Fitting an antibody to the helical face of a DUF3168 protein

How does an antibody grip a surface where positive charges, negative charges and greasy side chains lie side by side? Any polar group it covers has to give up water, and a charge that suits one neighbour may repel the next. That was the problem posed by a largely helical site on a bacterial DUF3168 domain-containing protein. Every structure and binding effect described here was computed, not measured.

The target sequence was: MNPKLAKWETRLHKLVREIDHHLENRYGDVWPLHPSRPKRGAAANPQYDGLFRVTAAFSAGYGSHLGPGYIVQIEIVTLSKVPADIREKIEQEAVDMLRAGLPEAFPGRELSVERDGPVFKIFGDLSID

The starting antibody Fv was: VH: QVQLQESGPGLVKPSQTLSLTCSFSGFSISKIFVMAGWIRQPSGKGLEWLAHIEYDGETYYNPSLKSRLTISKDTSKNQVSLKITSVTAADTAVYFCAHGRLLSRAFDYWGQGTLVTVSS VL: DIQMTQSTSSLSASVGDRVTITCRASQSITDDLNWYQQKPGKAVKLLIYYADILASGVPSRFSGSGSGTDYTLTISSLQQEDFATYFCQQGDSLPFTFGQGTKLEIK

The two are predicted to dock like this:
């Protein structure tokens, strides 16, 4: 992997972990965990425990009108039915946090965050020189 | 303009509790991804992180001071406080409060510091 | 705990010199490596965060580099106002720790 890309992904994964942590603090007790999920703090990577799985991964964007970017997924891991308006509110909170943190993760880059189907995409100036 | 102002007792006797307050202006200590913390520096020595409190109220402490530390915030006054119990001469230092960025774990604004001397 | 070592406690240089200050972590850390400037009687100033990102308002003669365990702060052309003590700090894991400092003296 290009060293500059590795630095960006490390910073992005830290941002995503902080968003996961925030959502767990605010909403982590609202629904019962899926029976297969470890309790919060039981796994080394917080995407594998608790109520929320927040992940980010690069996509080359083949076939997407948004092009290459980072795909961010916010999953509420529960068997309970989560009302759509509440899910959208939680997702919007996560997206707002993502937008607030991107300038530190990608200093000096003009980036946008938009919904892309069931996930969100970070896109814009991701050029490697 | 961002300003941080420490307030403390100057002189504290051994075994007493040291209490410090930091007043912030120009930024909110409740702004997302903000942390506020305390760092000290004994005379002629390096910097030691003591504690910080995050925008959502979570607190973290340097384990080397065991359970002697308590950090708290008052969001209505935009203030952060630190208490250190059972002080000894080893707690003599300049105490800085600092505003930090949670993501980079960097302290981007510091107060000028307040000297606390522990002496009988 | 991660120990941060600045092997040089004092360094003398002339105005216009290129100066490097080093910092070593006791184990590999992520890029959460920050640099600070301290002058007597003044608030501590953040210079560099994320190992190589210049903080706002810091002159471009300052730069940072490194990864893993070895990090450097560089001043490309030393100015009179750069007389100060410089600290590195890791934010990779708690407790946050600082190097012992490097005092830069102008000849």
């Amino acid at each position: 992997m290009n060293p500059k890309l590795a630095k960006w992904e490390t910073r992005l994964h830290k941002l995503v972990r902080e968003i996961d942590h925030h959502l767990e603090n605010r909403y982590g007790d609202v629904w019962p965990l899926h029976p297969s999920r470890p309790k919060r703090g039981a796994a080394a990577n917080p995407q594998y425990d608790g109520l929320f799985r927040v992940t980010a991964a690069f996509s080359a964007g083949y076939g997407s009108h948004l092009g290459p970017g980072y795909i961010v997924q916010i999953e509420i891991v529960t068997l309970s039915k989560v009302p759509a308006d509440i899910r959208e509110k939680i997702e919007q909170e996560a997206v707002d946090m993502l937008r607030a943190g991107l300038p530190e993760a990608f200093p000096g880059r003009e980036l946008s965050v938009e919904r892309d189907g069931p996930v969100f995409k970070i896109f814009g100036d991701l050029s490697i020189d | 303009q961002v300003q941080l102002q420490e307030s403390g007792p100057g002189l504290v006797k051994p075994s007493q509790t040291l209490s410090l307050t930091c007043s912030f202006s120009g930024f909110s200590i409740s702004k997302i991804f903000v942390m506020a913390g305390w760092i000290r520096q004994p005379s002629g020595k390096g910097l030691e992180w003591l504690a910080h409190i995050e925008y959502d109220g979570e607190t973290y402490y340097n384990p080397s001071l065991k359970s002697r530390l308590t950090i708290s915030k008052d969001t209505s006054k935009n203030q952060v406080s630190l208490k250190i119990t059972s002080v000894t001469a080893a707690d003599t230092a300049v105490y800085f409060c600092a505003h930090g960025r949670l993501l980079s774990r960097a302290f981007d604004y510091w107060g000028q510091g307040t000297l606390v001397t522990v002496s009988s | 705990d991660i120990q941060m070592t600045q092997s040089t406690s004092s360094l003398s240089a002339s105005v216009g010199d290129r100066v490097t200050i080093t910092c070593r972590a006791s184990q590999s850390i992520t890029d959460d490596l920050n640099w600070y400037q301290q002058k007597p009687g003044k608030a501590v100033k953040l210079l560099i965060y994320y190992a190589d990102i210049l903080a706002s308002g810091v002159p471009s003669r300052f730069s940072g580099s490194g990864s893993g365990t070895d990090y450097t702060l560089t001043i490309s052309s030393l100015q009179q106002e750069d007389f100060a003590t410089y600290f590195c700090q890791q934010g990779d894991s708690l407790p946050f720790t600082f190097g012992q400092g490097t005092k830069l003296e102008i000849k």

HC and LC mark the antibody's heavy and light chains, each numbered sequentially rather than by an antibody convention.

Trial 1 made the replacements HC Glu58→Ser + HC Leu103→Phe, and the variant was predicted to bind less strongly than the start. HC Glu58, in CDR-H2, had hydrogen-bonded to target His21 and Asn25, while HC Leu103, in CDR-H3, had nestled among target Leu15, Glu18, Gly101 and Glu104. Serine may have been too short or phenylalanine too bulky, but the variant could not be placed reliably, and neither replacement could be blamed alone.

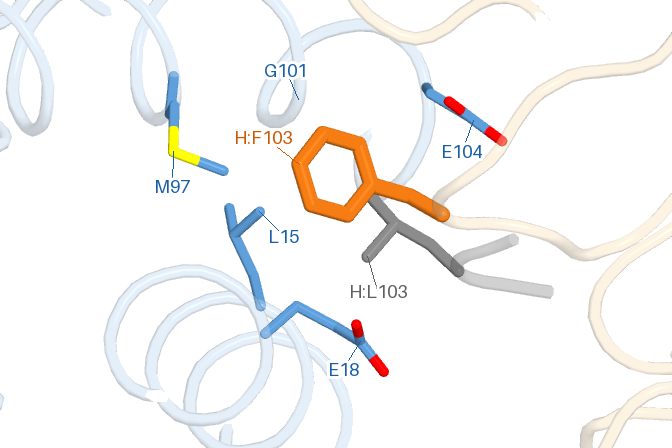
HC Leu103→Phe, with the old side chain in gray, the new one in orange, and target Leu15, Glu18, Met97, Gly101 and Glu104 in blue. Throughout, dashed lines are the polar contacts of just the one model drawn; the text counts only contacts that most of the models share.

In trial 2, HC Arg101→Tyr gave a complex computed to be less tight than the starting one. This CDR-H3 arginine had rested against target Glu104. A broad, rigid ring may have fitted less comfortably, although the new structure was too uncertain to tell.

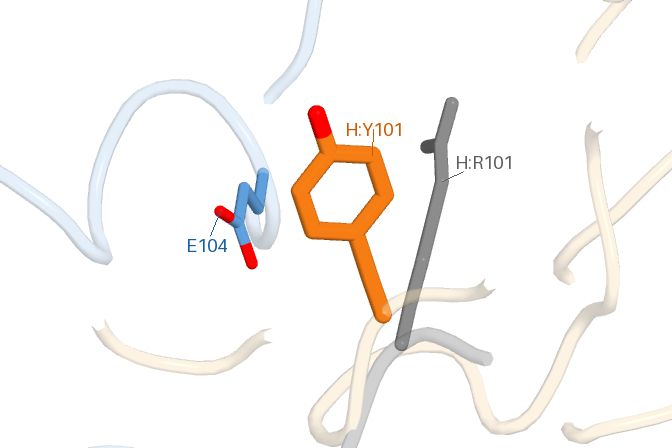
HC Arg101→Tyr beside target Glu104.

Trial 3, HC Ser104→His, was predicted to reduce affinity. The serine, also in CDR-H3, had sat against target Glu104 and hydrogen-bonded to it. No dependable arrangement emerged for histidine, so we could only infer that its ring was a poor substitute for a small hydroxyl close to a carboxylate.

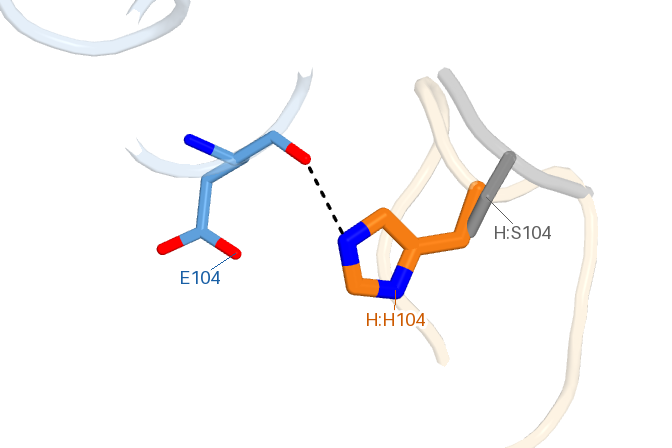
HC Ser104→His beside target Glu104.

For trial 4, our model suggested that HC Leu102→His + LC Asp32→Thr greatly hindered recognition. The CDR-H3 leucine had leaned on target Glu18, and the CDR-L1 aspartate had formed a salt bridge with target Lys14. Neutral threonine could not supply that charge, a plausible cost, but two replacements and an uncertain structure left the cause open. The start remained the best design so far.

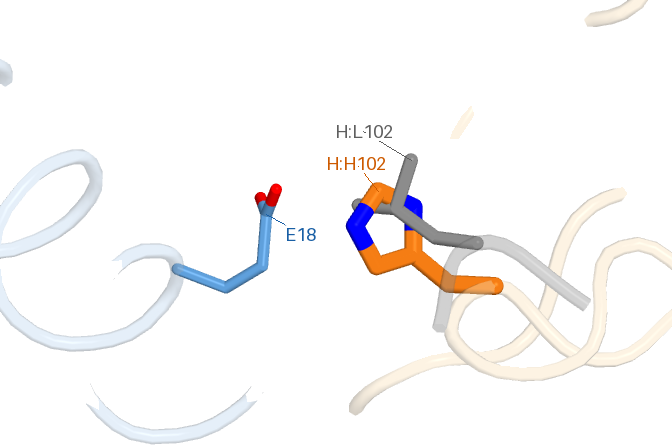
HC Leu102→His beside target Glu18.

In trial 5, the HC Asp56→Glu + LC Ile53→Val variant was expected to bind more strongly, and both replacements were carried forward. The CDR-H2 aspartate had only grazed target Asn25. Glutamate, one methylene longer, hydrogen-bonded to target His22 and Asn25 and lay against the histidine. Meanwhile, HC Tyr55 lost its bond to target His22, and HC Glu58 its bond to target Asn25. In CDR-L2, valine kept isoleucine's contact with target Pro107. The extra reach was an attractive explanation, though this trial did not isolate it.

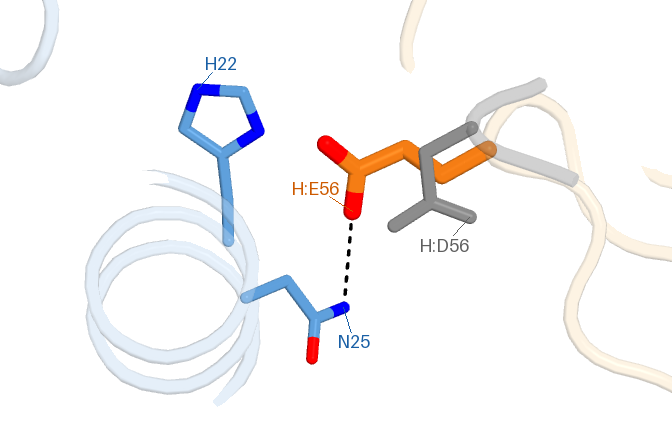
HC Asp56→Glu with target His22 and Asn25.

Trial 6, HC Ala106→Asn, gave a tighter modelled complex and was kept too. Neither side chain at this CDR-H3 position touched the target consistently. Elsewhere, hydrogen bonds appeared between the HC Leu103 backbone and target Glu104, and between LC Tyr50 and that glutamate's backbone, while LC Thr30 let go of target Thr10 and Lys14. The asparagine may have acted indirectly, by adjusting how the loop sat.

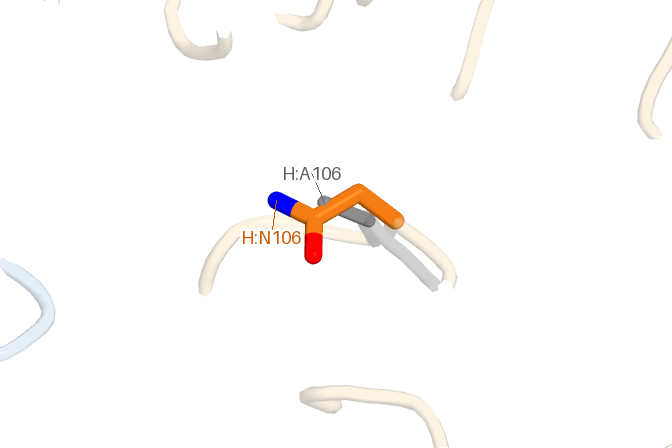
HC Ala106→Asn, with no target residue near enough to be drawn.

In trial 7, LC Val53→Glu was computed to be roughly affinity-neutral and was not kept. Glutamate lay against target Pro107 as valine had, presumably using its methylene groups. LC Asp52 gained a salt bridge to target Lys7, without evident net benefit.

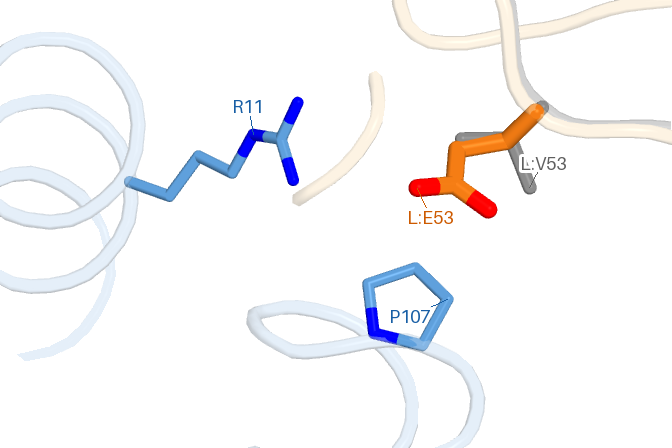
LC Val53→Glu with target Arg11 and Pro107.

For trial 8, the model suggested that HC Arg101→Leu hardly affected recognition, so arginine stayed. Leucine made the same kind of contact with target Glu104. Despite the nearby acid, this position appeared to depend more on fit than on positive charge, with leucine accommodated where tyrosine had fared worse.

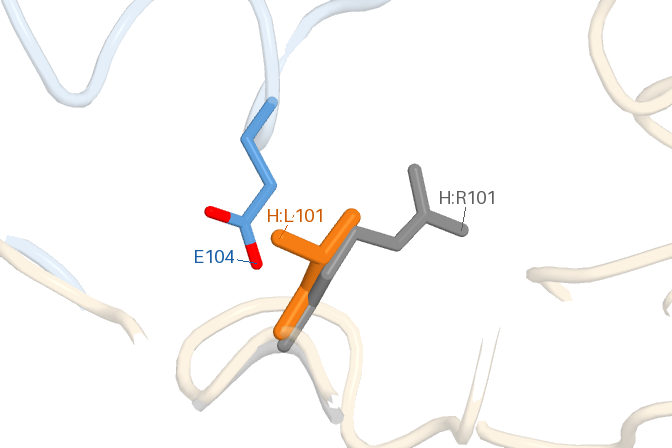
HC Arg101→Leu beside target Glu104.

In trial 9, the LC Asp52→Asn + LC Val53→Leu variant was predicted to bind less strongly and was set aside. The aspartate had paired with target Lys7 and Arg11 at the start, but by now had no lasting contact, and asparagine made none either. Leucine still met target Pro107. Across the interface, HC Glu56 lost its hydrogen bond to target Asn25, but the local contacts did not explain the result.

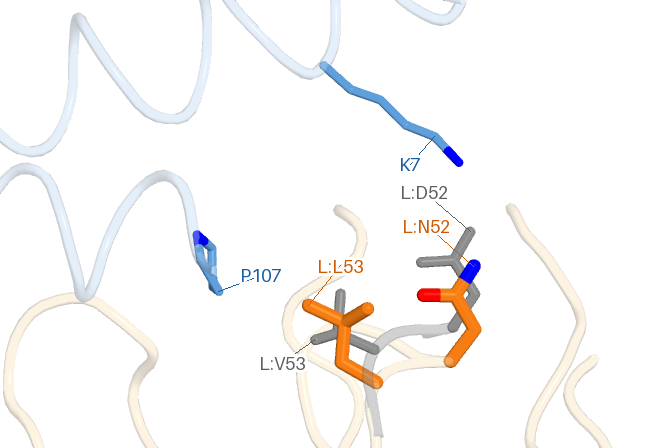
LC Asp52→Asn + LC Val53→Leu with target Lys7 and Pro107.

Trial 10 combined HC Ile32→Val + HC Glu54→Asn, and the computed complex was tighter, making this the best design so far. In CDR-H1, valine preserved the contact with target Met97. In CDR-H2, the glutamate had stood close to target Glu18, one negative charge beside another, whereas asparagine had no persistent contact. HC Glu58 also settled against target His21. Relief of repulsion seemed a likely contributor, although the valine's share was unknown.

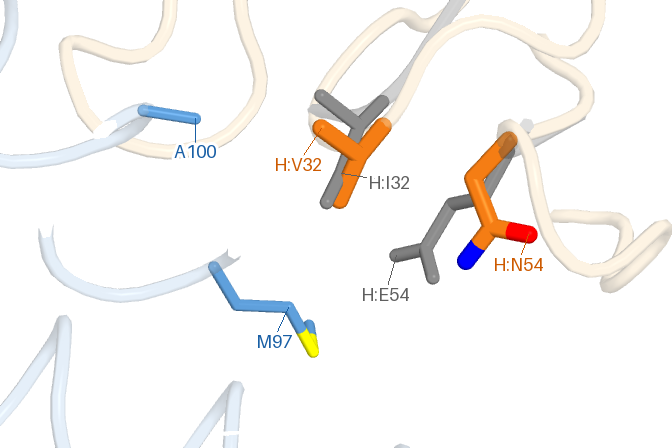
HC Ile32→Val + HC Glu54→Asn with target Met97 and Ala100.

Trial 11, HC Ala36→Val, was about neutral for predicted affinity and was not adopted. Neither residue at this CDR-H1 position engaged the target steadily, so the added methyl groups apparently had little to offer the interface.

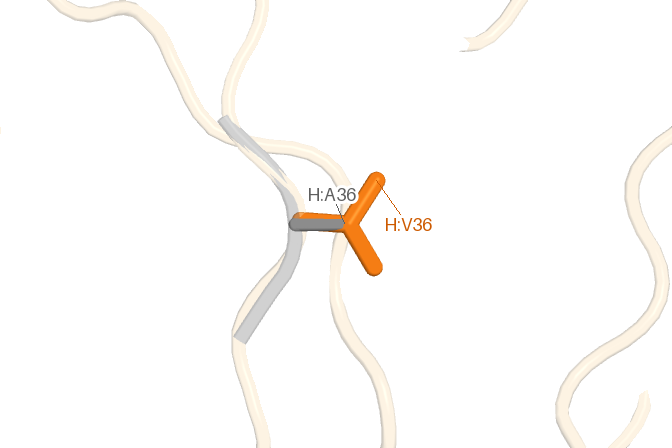
HC Ala36→Val, with no target residue close enough to show.

In trial 12, our model indicated that HC Phe33→Tyr hindered recognition. This CDR-H1 phenylalanine had lain across target Leu15, Glu18, Met97, Ala100 and Gly101. Of these, tyrosine retained only Met97 and Ala100, and the antibody shifted. HC Val32 left target Met97, and HC Tyr55 lost a hydrogen bond to target Glu18. In return, HC Glu56 escaped the like charge of target Glu18 and formed a salt bridge with target Arg26, while HC Leu103 reached target Met97 and Ala100. Those gains did not compensate. The added hydroxyl was probably hard to bury in this mostly nonpolar patch, and phenylalanine stayed.

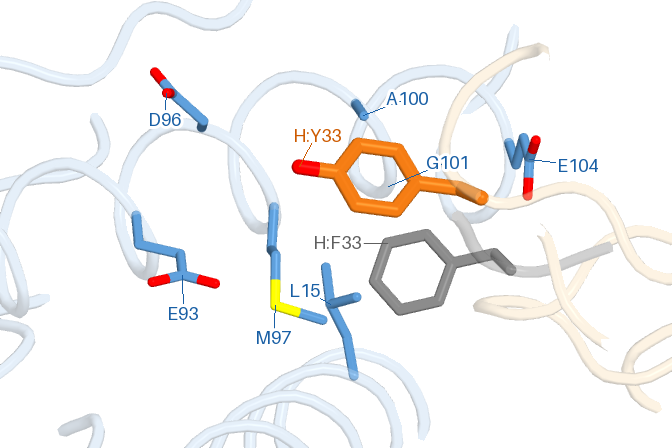
HC Phe33→Tyr with target Leu15, Glu93, Asp96, Met97, Ala100, Gly101 and Glu104.

In trial 13, the HC Glu58→Gln + LC Asp31→Glu variant was expected to bind less strongly and was dropped. Glutamine gave up the hydrogen bond and close contact with target His21 and merely brushed target Asn25. In CDR-L1, the new glutamate kept aspartate's contact with target Lys7 and salt bridge to target Arg11, and also lay along that arginine. The visible loss pointed toward the HC replacement, without proving it responsible.

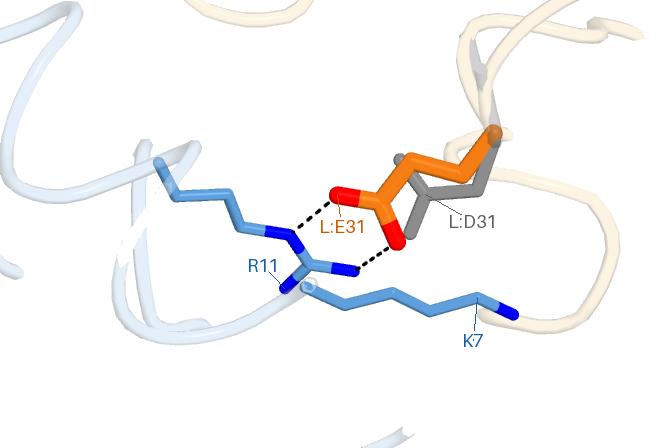
LC Asp31→Glu with target Lys7 and Arg11.

Trial 14, LC Tyr50→Leu, loosened the modelled complex and was not kept. The CDR-L2 tyrosine had spanned target Arg11, Ala105 and Pro107 and hydrogen-bonded to the backbone of target Glu104. Leucine held only the arginine and proline. It lacked both the ring's reach and the hydroxyl, and either could have mattered.

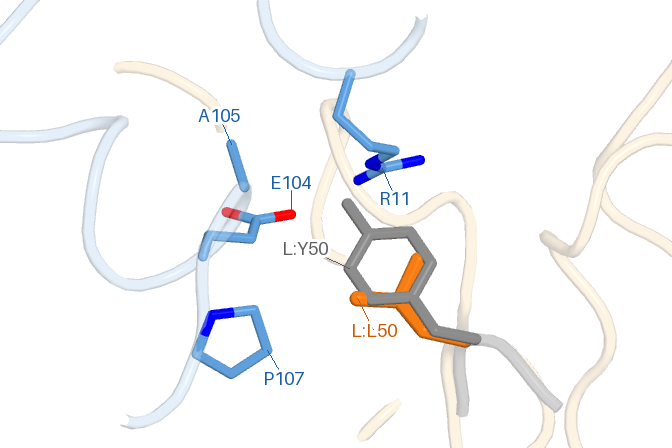
LC Tyr50→Leu with target Arg11, Glu104, Ala105 and Pro107.

In trial 15, HC Arg105→Ser was predicted to enhance affinity and was carried forward. This CDR-H3 arginine had originally formed a salt bridge with target Glu18, but had no stable partner on the target in the best design so far. Serine hydrogen-bonded to target Lys14, and so did the backbone of HC Leu103. Removing a bulky positive side chain may have let the lysine approach the loop.

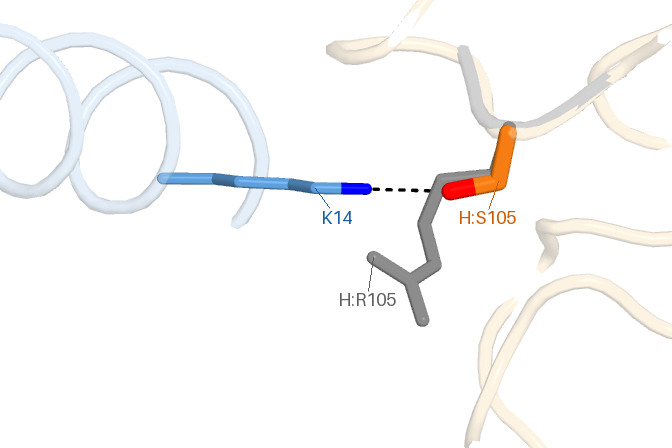
HC Arg105→Ser beside target Lys14.

For trial 16, the model suggested that HC Arg101→His left recognition much the same, and arginine again stayed. Histidine still rested on target Glu104, although the backbones of HC Leu103 and HC Ser104 lost their hydrogen bonds to that residue. Why this cost so little was unclear.

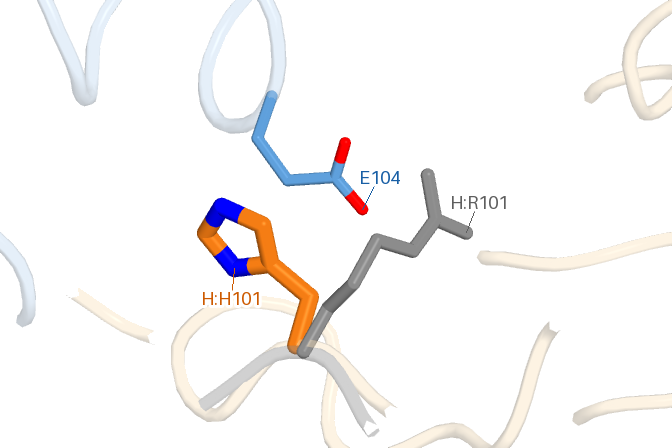
HC Arg101→His beside target Glu104.

In trial 17, the HC Glu56→Ser variant was predicted to bind about as strongly and was not adopted. Serine surrendered the hydrogen bonds and packing with target His22 and Asn25, only skimming the latter, but it also removed a negative charge near target Glu18. The effects may have cancelled. On that reading, the original aspartate had carried the charge without the reach to repay it.

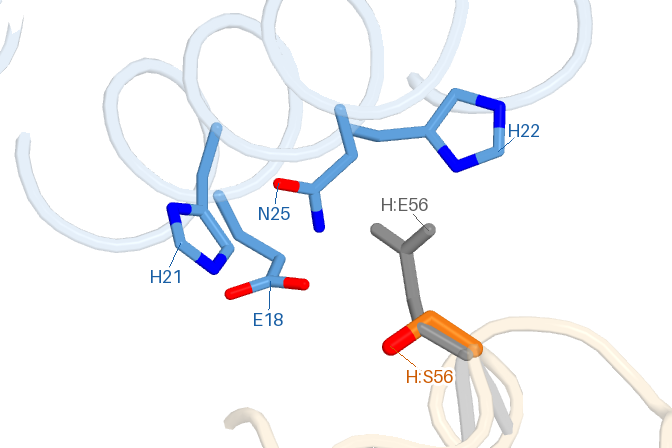
HC Glu56→Ser with target Glu18, His21, His22 and Asn25.

The best design overall came from trial 15 and carried HC Ile32→Val + HC Glu54→Asn + HC Asp56→Glu + HC Arg105→Ser + HC Ala106→Asn + LC Ile53→Val. It was predicted to bind far better than the start, and its interface was modelled with confidence.

Its sequence was: VH: QVQLQESGPGLVKPSQTLSLTCSFSGFSISKVFVMAGWIRQPSGKGLEWLAHINYEGETYYNPSLKSRLTISKDTSKNQVSLKITSVTAADTAVYFCAHGRLLSSNFDYWGQGTLVTVSS VL: DIQMTQSTSSLSASVGDRVTITCRASQSITDDLNWYQQKPGKAVKLLIYYADVLASGVPSRFSGSGSGTDYTLTISSLQQEDFATYFCQQGDSLPFTFGQGTKLEIK

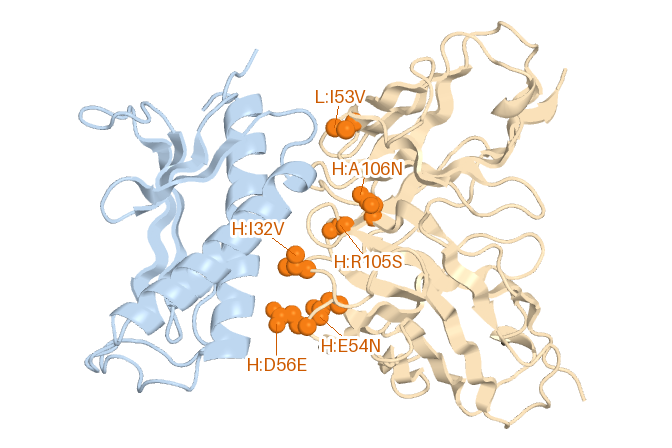
The whole final complex, with the target in pale blue, the antibody in pale orange, and side chains that differed from the start as orange spheres.

So what did this target want? The predictions favored a nonpolar centre, with HC Phe33 and HC Leu103 over target Leu15 and Gly101, and HC Val32 against target Met97. Around it they favored small hydroxyl side chains at HC 104 and 105 for target Glu104 and Lys14, tyrosine at LC 50, and asparagine behind the interface at HC 106. The best design retained acids at LC 31 and 32, facing target Arg11 and Lys14, and at HC 58, facing target His21, though these were tested only in paired replacements. HC 56, HC 101 and LC 53 allowed some variety. The predictions argued against tyrosine at HC 33 or 101, histidine at HC 104, arginine at HC 105 and, more tentatively, an acid near target Glu18 that made no bonds to offset the repulsion.